Designing a nanobody against a Hymenobacter PepSY domain

The target is a PepSY domain-containing protein from Hymenobacter, possibly just one domain of it.

Target sequence: MSSIPSRQPASTAAAASTEAQARAAVVRFVMQQPNAALYQLDSARVLEVDDHWQILVPRTDWAGRMPNKAAFDVDKQTGAVSPLAVK

Starting nanobody: QVQLQESGGGLVQAGGSLRLSCAVSGSIDSFDVLGWYRQAPGKQREFVASIIGGIYIRYRDSVKGRFTISRDNAKNTVYLQMNSLKPEDTAVYYCNAANLSVGFSTSSERYWGQGTQVTVSS

The site spans a helix carrying Glu19 and Arg23, strands running through Leu47, Leu56 and Asp73, and loops around Pro67 and Leu84. Nothing here is measured: the structures are computed, and each effect on binding is a judgment of the modelled interface. Numbering is sequential along each chain. All mutations are in the nanobody, and each variant is built on and compared with the parent, the best design so far.

Variant 1 combines p.Asp32Gly in CDR1 with p.Val102Pro in CDR3. Asp32 rests against target Leu56, and Val102 grazes target Arg45. The pair makes for a worse predicted binder, with no reliable pose. Glycine loosens a backbone and proline restricts it, so either could disturb its loop.

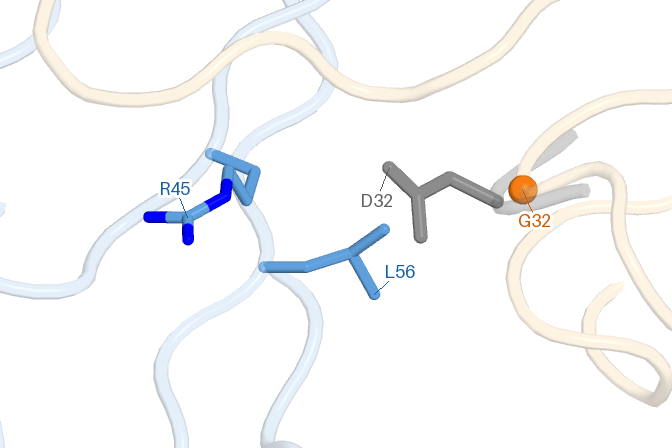
The p.Asp32Gly site with target Arg45 and Leu56, showing the old side chain in gray, the new residue in orange and target residues in blue. These views use one predicted model apiece and draw its polar contacts as dashes; a bond that most other predictions lack is treated as absent in the text.

Variant 2 carries p.Gly53Ala in CDR2, where the glycine brushes target Leu56 and Met66. The bottom line is no real change in predicted binding, so the parent stays. Ala53 only skims target Met66, Pro67 and Lys69. Asp32 gains a salt bridge to target Lys69 while Arg110 lets go of target Leu47 and Glu48, perhaps an even trade.

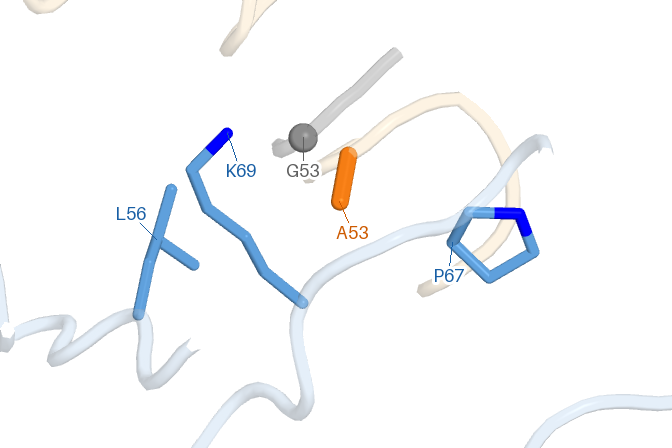
The p.Gly53Ala site with target Leu56, Pro67 and Lys69.

Variant 3 makes p.Gly103Ser at a CDR3 position with no lasting target contact. Binding is predicted to stay about the same, and the mutation is not kept. The serine finds no steady partner either, which probably explains the indifference.

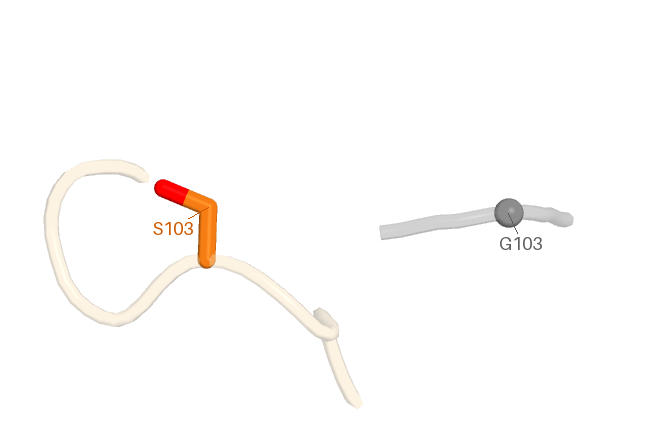
The p.Gly103Ser site, with the old binder laid onto the new pose and no target residue close enough to draw.

Variant 4 brings together p.Ile52Phe, p.Val102Trp and p.Ser105Tyr. In CDR2, Ile52 lies on target Gln54 and Leu56; in CDR3, Val102 grazes target Arg45 and Ser105 makes a backbone hydrogen bond with target Arg23. The set appears to compromise modelled binding, and no dependable pose emerges. Three new aromatic side chains may be more than the interface can accommodate.

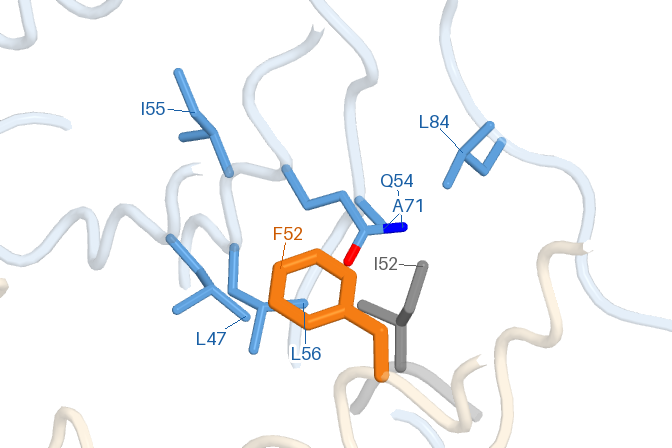
The p.Ile52Phe site with target Leu47, Gln54, Ile55, Leu56, Ala71 and Leu84.

Variant 5 pairs p.Val33Leu with p.Tyr56Phe. Val33 in CDR1 sits on target Leu47. Tyr56 in CDR2 nestles among target Pro67, Ala71 and Leu84 to Val86, hydrogen-bonding to the target's Lys69 backbone. The result is a weaker predicted binder whose placement is uncertain. Phenylalanine lacks the hydroxyl for that bond, but the longer leucine could equally be crowding its neighbors.

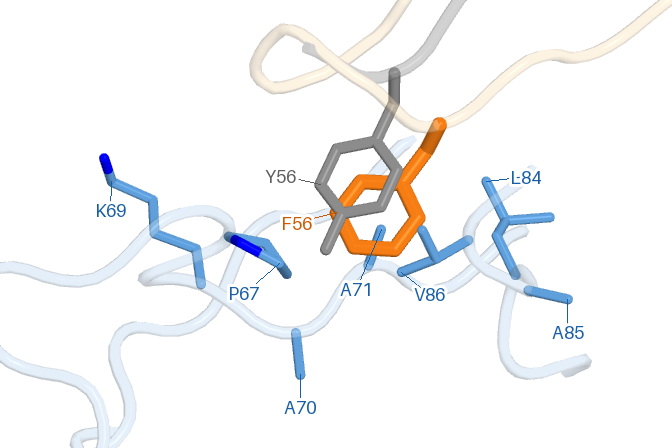
The p.Tyr56Phe site with target Pro67, Lys69, Ala70, Ala71, Leu84, Ala85 and Val86.

Variant 6 introduces p.Arg58Leu and p.Gly103Lys. Arg58 in CDR2 forms a salt bridge with target Asp73, while Gly103 has no regular partner. Predicted binding improves greatly, and this becomes the parent. Leu58 settles on target Gln54, and Lys103 lightly meets target Glu19 and Arg23. Val102 and Ser105 gain backbone hydrogen bonds to that helix and Ile55 reaches target Met66, although Asp32 and Arg110 lose contacts. The salt bridge seems dispensable, but the credit cannot be divided between the mutations.

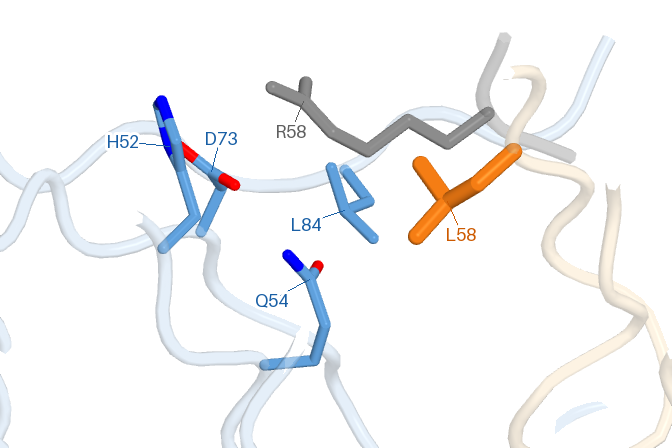
The p.Arg58Leu site with target His52, Gln54, Asp73 and Leu84.

Variant 7 combines p.Asp32Ile and p.Ser105Glu. In this parent, Asp32 makes salt bridges with target Arg45 and Lys69, and Ser105 hydrogen-bonds to target Glu19. Binding is predicted to weaken sharply, with no credible pose. Electrostatics could explain it, since one mutation removes an acid from two basic partners and the other puts an acid beside an acid.

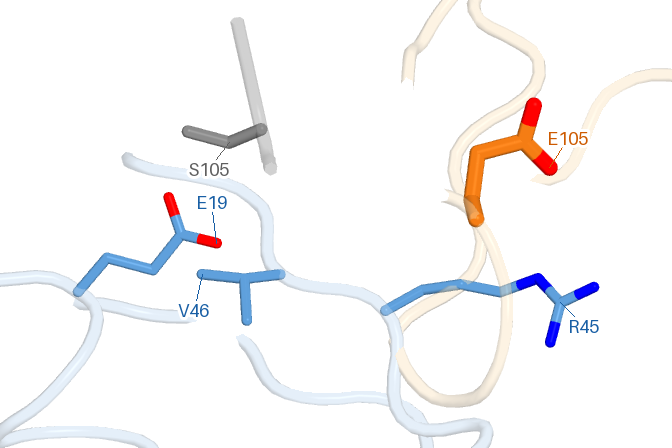
The p.Ser105Glu site with target Glu19, Arg45 and Val46, the variant laid onto the earlier design's pose.

Variant 8 joins p.Gly53Ala to p.Leu100Met. Gly53 brushes target Leu56 and Met66, and Leu100 in CDR3 lies against target Arg45 and Leu47. The pair appears to boost modelled binding and is carried forward. Ala53 now presses on target Leu56, while Met100 keeps leucine's partners and adds target Val46, Gln54 and Leu56. Ser101 also pairs its backbone with target Val46. Methionine's flexible reach across the strands is the likelier cause, since the alanine alone was neutral, albeit in an earlier parent.

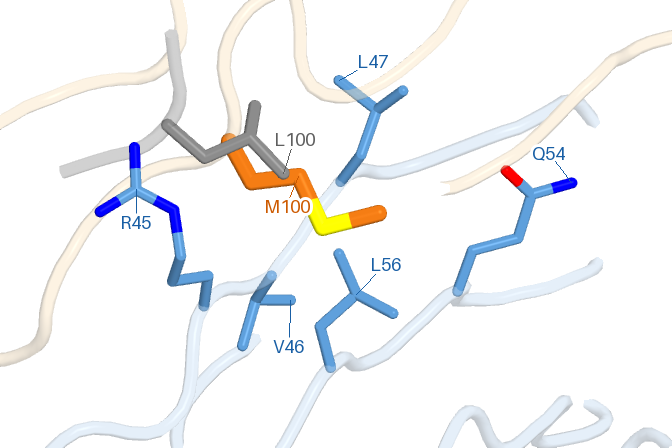
The p.Leu100Met site with target Arg45, Val46, Leu47, Gln54 and Leu56.

Variant 9 carries p.Ser101Trp and p.Lys103Glu, both in CDR3. Ser101 hydrogen-bonds to target Glu19, Arg23 and Val46, and Lys103 leans on target Arg23. Together they make for a far worse predicted binder. Both new residues merely skim the surface, and the hydrogen bonds at 101 disappear. Tryptophan is probably too large for this junction of helix and strand, and Glu103 near target Glu19 and Asp42 may add repulsion.

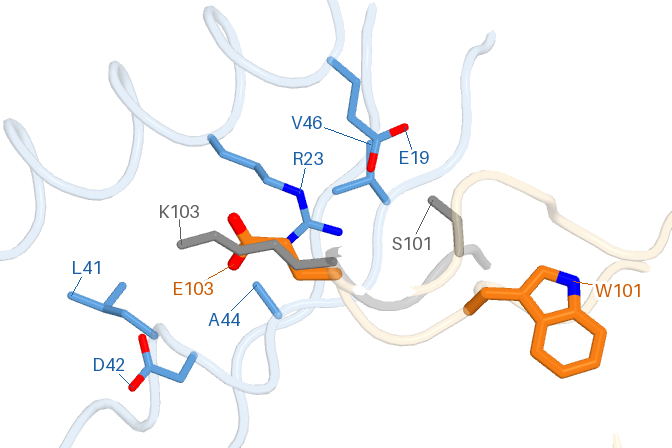
The p.Ser101Trp and p.Lys103Glu sites with target Glu19, Arg23, Leu41, Asp42, Ala44 and Val46.

Variant 10 makes p.Leu58Tyr, where the leucine now has only glancing contact with target Gln54 and Asp73. The verdict is improved predicted binding, giving a new parent. Tyr58 hydrogen-bonds to target Asp73 and lies against both it and target Leu84, while Ser50 gains a hydrogen bond to target Gln54. This mutation stands alone, so the gain is its own. A ring tipped with a hydroxyl seems to suit a patch that is part greasy, part acidic.

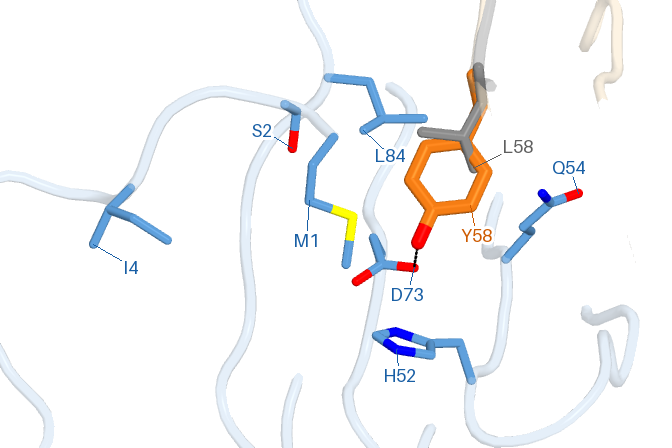
The p.Leu58Tyr site with target Met1, Ser2, Ile4, His52, Gln54, Asp73 and Leu84.

Variant 11 pairs p.Val33Thr with p.Ala98Glu in CDR3. Both original residues rest on target Leu47. Binding is predicted to fall steeply. Thr33 keeps only faint contact with the leucine, and Glu98 lies against it. Ser50 loses its hydrogen bond to target Gln54, and Ser101 loses those to the helix. Surrounding a hydrophobic side chain with a hydroxyl and a charge probably carries a desolvation cost.

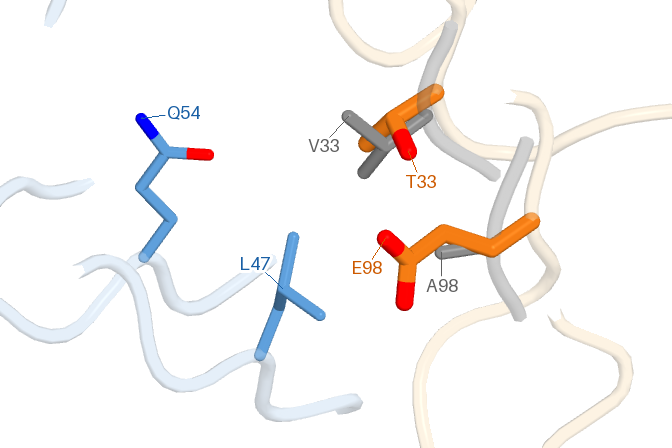
The p.Val33Thr and p.Ala98Glu sites with target Leu47 and Gln54.

Variant 12 combines p.Ile52Val, p.Val102Pro and p.Ser108Ala. Ile52 contacts target Gln54 and Leu56, Val102 lies on target Arg45, and Ser108 in CDR3 grazes target Leu47. The set appears neutral for modelled binding and is not kept. Val52 holds target Leu56 and trades Gln54 for Leu84, Pro102 makes a backbone hydrogen bond with target Arg23, and Ala108 stays peripheral. Proline's acceptance here casts some suspicion on p.Asp32Gly in variant 1, though the backgrounds differ.

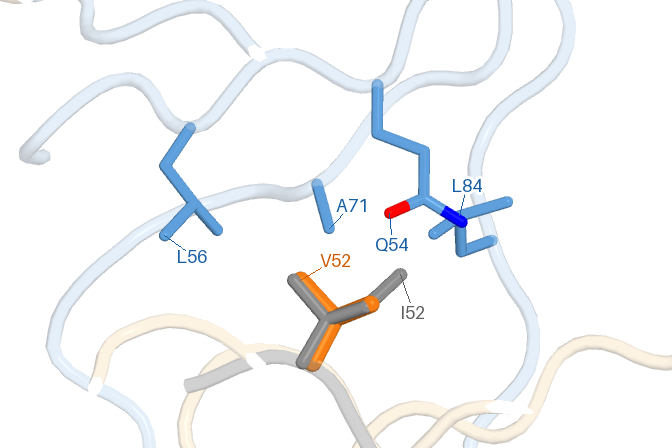
The p.Ile52Val site with target Gln54, Leu56, Ala71 and Leu84.

Variant 13 introduces p.Tyr56Asn, p.Tyr58His and p.Arg110Thr. Tyr56 fills the patch between target Pro67 and Val86, and Tyr58 holds target Asp73 and Leu84. Arg110 in CDR3 has regained target Leu47 and the Glu48 backbone. This makes for a much poorer predicted binder that cannot be placed reliably. Shortening three well-engaged side chains probably removes too much contact, though their shares are unknown.

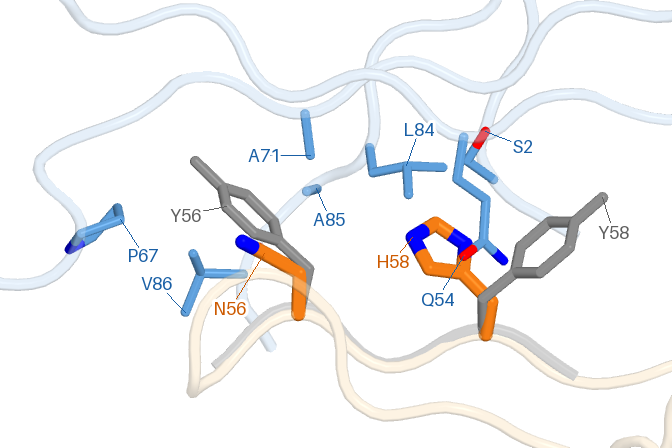
The p.Tyr56Asn and p.Tyr58His sites with target Ser2, Gln54, Pro67, Ala71, Leu84, Ala85 and Val86, the variant laid onto the earlier design's pose.

Variant 14 carries p.Ser50Gly and p.Ser108Asp. Ser50 in CDR2 hydrogen-bonds to target Gln54, and Ser108 just reaches target Leu47. The upshot is far poorer predicted binding. Neither replacement holds a target contact, and Tyr56, Ala98 and Met100 each lose a partner. The missing hydroxyl, or a new charge near the hydrophobic leucine, may unsettle the wider interface.

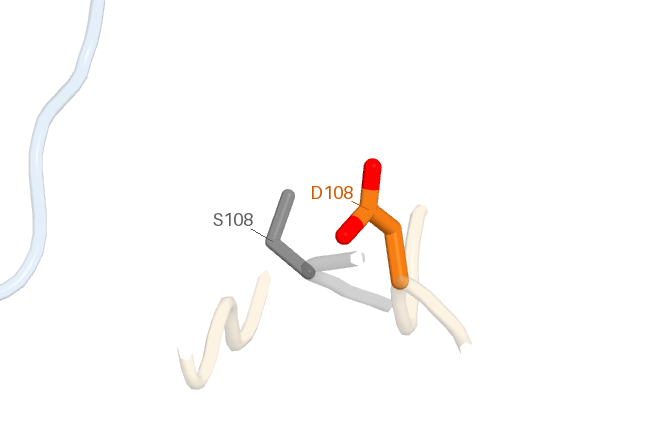
The p.Ser108Asp site, with the old binder laid onto the new pose and no target residue close enough to draw.

Variant 15 makes p.Ser105Gly and p.Thr106Ser in CDR3, where both residues now only brush target Glu19. Binding is predicted to be essentially unchanged, and the parent stays. Neither smaller residue keeps a steady contact, suggesting that these side chains contribute little.

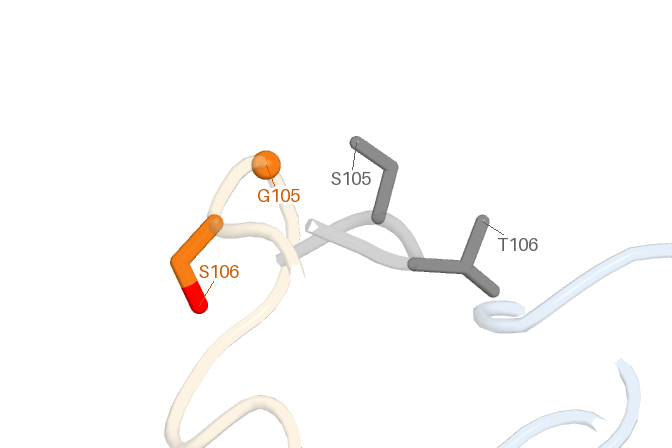
The p.Ser105Gly and p.Thr106Ser sites, with the old binder laid onto the new pose and no target residue close enough to draw.

Variant 16 combines p.Lys103Ser, p.Phe104Ile and p.Ser108Ala in CDR3. Lys103 and Phe104 skim target Glu19 and Arg23, the lysine also reaching Ala44, and Ser108 grazes target Leu47. The trio appears to strengthen modelled binding and becomes the parent. Ile104 seats against target Ala20, while Ser103 and Ala108 touch only lightly. A compact aliphatic side chain may fit the helix better than a ring, but no variant isolates it.

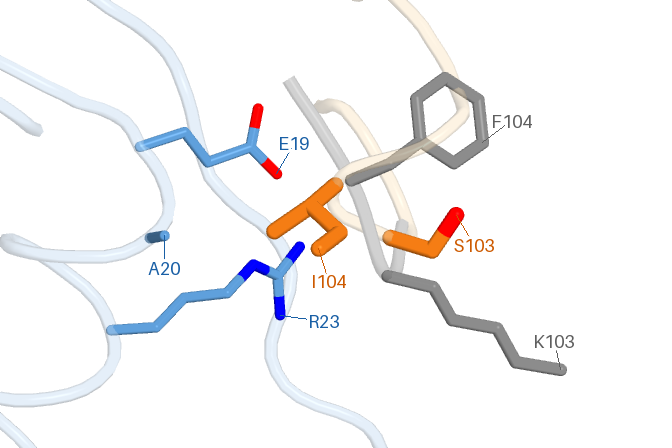
The p.Phe104Ile and p.Lys103Ser sites with target Glu19, Ala20 and Arg23.

Variant 17 swaps two side chains through p.Val33Ala and p.Ala98Val, both at positions resting on target Leu47. The exchange makes for a worse predicted binder. Val98 keeps the contact, but Ala33 falls short, and both Ser50 and Met100 lose target Gln54. The placement of bulk around the leucine seems to matter even when the total is unchanged.

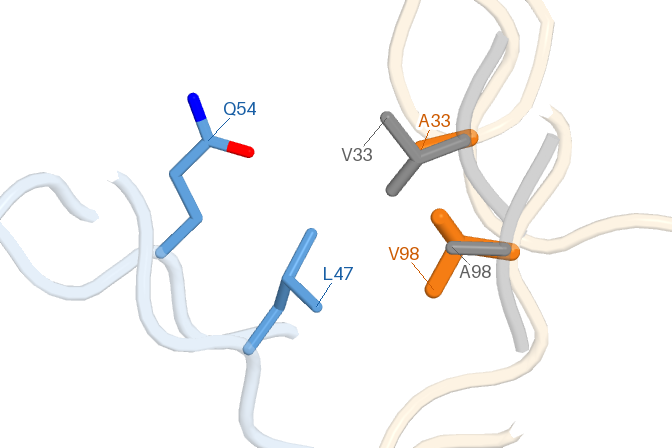
The p.Ala98Val and p.Val33Ala sites with target Leu47 and Gln54.

Variant 18 brings p.Asp32Tyr, p.Tyr58Met and p.Ile104Met. Asp32 makes a salt bridge with target Arg45, Tyr58 engages target Asp73 and Leu84, and Ile104 sits on target Ala20. The outcome is much weaker predicted binding, without a trustworthy pose. Losing both the charge at 32 and the hydroxyl at 58 is a plausible cause, though Met104 may contribute.

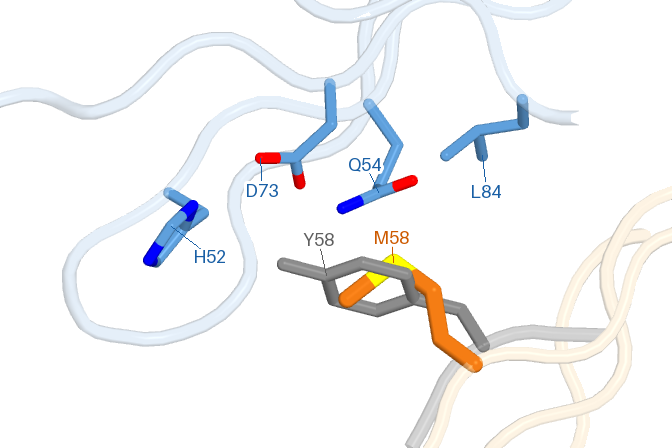
The p.Tyr58Met site with target His52, Gln54, Asp73 and Leu84.

The best design is variant 16, which has a confidently modelled interface and is predicted to bind far better than the start. Its net mutations are p.Gly53Ala, p.Arg58Tyr, p.Leu100Met, p.Gly103Ser, p.Phe104Ile and p.Ser108Ala.

Final nanobody: QVQLQESGGGLVQAGGSLRLSCAVSGSIDSFDVLGWYRQAPGKQREFVASIIAGIYIYYRDSVKGRFTISRDNAKNTVYLQMNSLKPEDTAVYYCNAANMSVSISTSAERYWGQGTQVTVSS

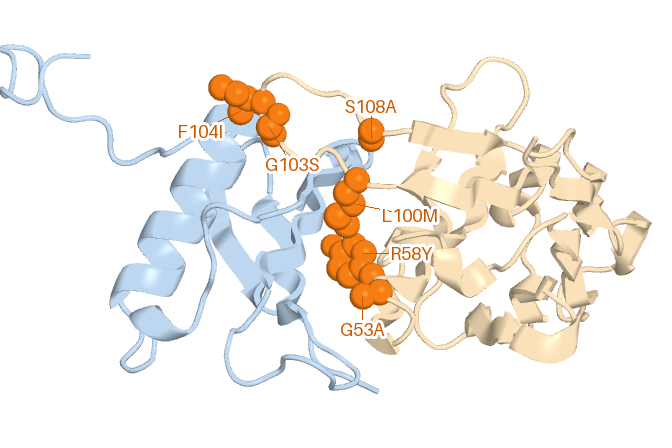
The whole final complex, with the target pale blue, the binder pale orange and side chains that differ from the start as orange spheres.

For this target, the predictions favor close hydrophobic packing across the strands, edged with hydrogen bonds. In CDR2, that means Tyr56 against target Pro67 and Val86, Tyr58 at target Asp73 and Leu84, Ser50 at target Gln54, and modest aliphatic residues at 52 and 53 over target Leu56. Val33, Ala98 and a flexible Met100 surround target Leu47, with Arg110 alongside, and framework Phe47 covers target Val49. An acid at 32 complements target Arg45, a small polar Ser101 links helix and strand, and Ile104 meets target Ala20. Positions 103, 105 and 106 look more forgiving.

The predictions disfavor acids near target Leu47 or Glu19, large aromatics at 52 or 101, and replacing Asp32, Val33 or either of those tyrosines. These cautions all come from combined mutations, so each is less certain than the predicted preference for tyrosine over leucine at 58.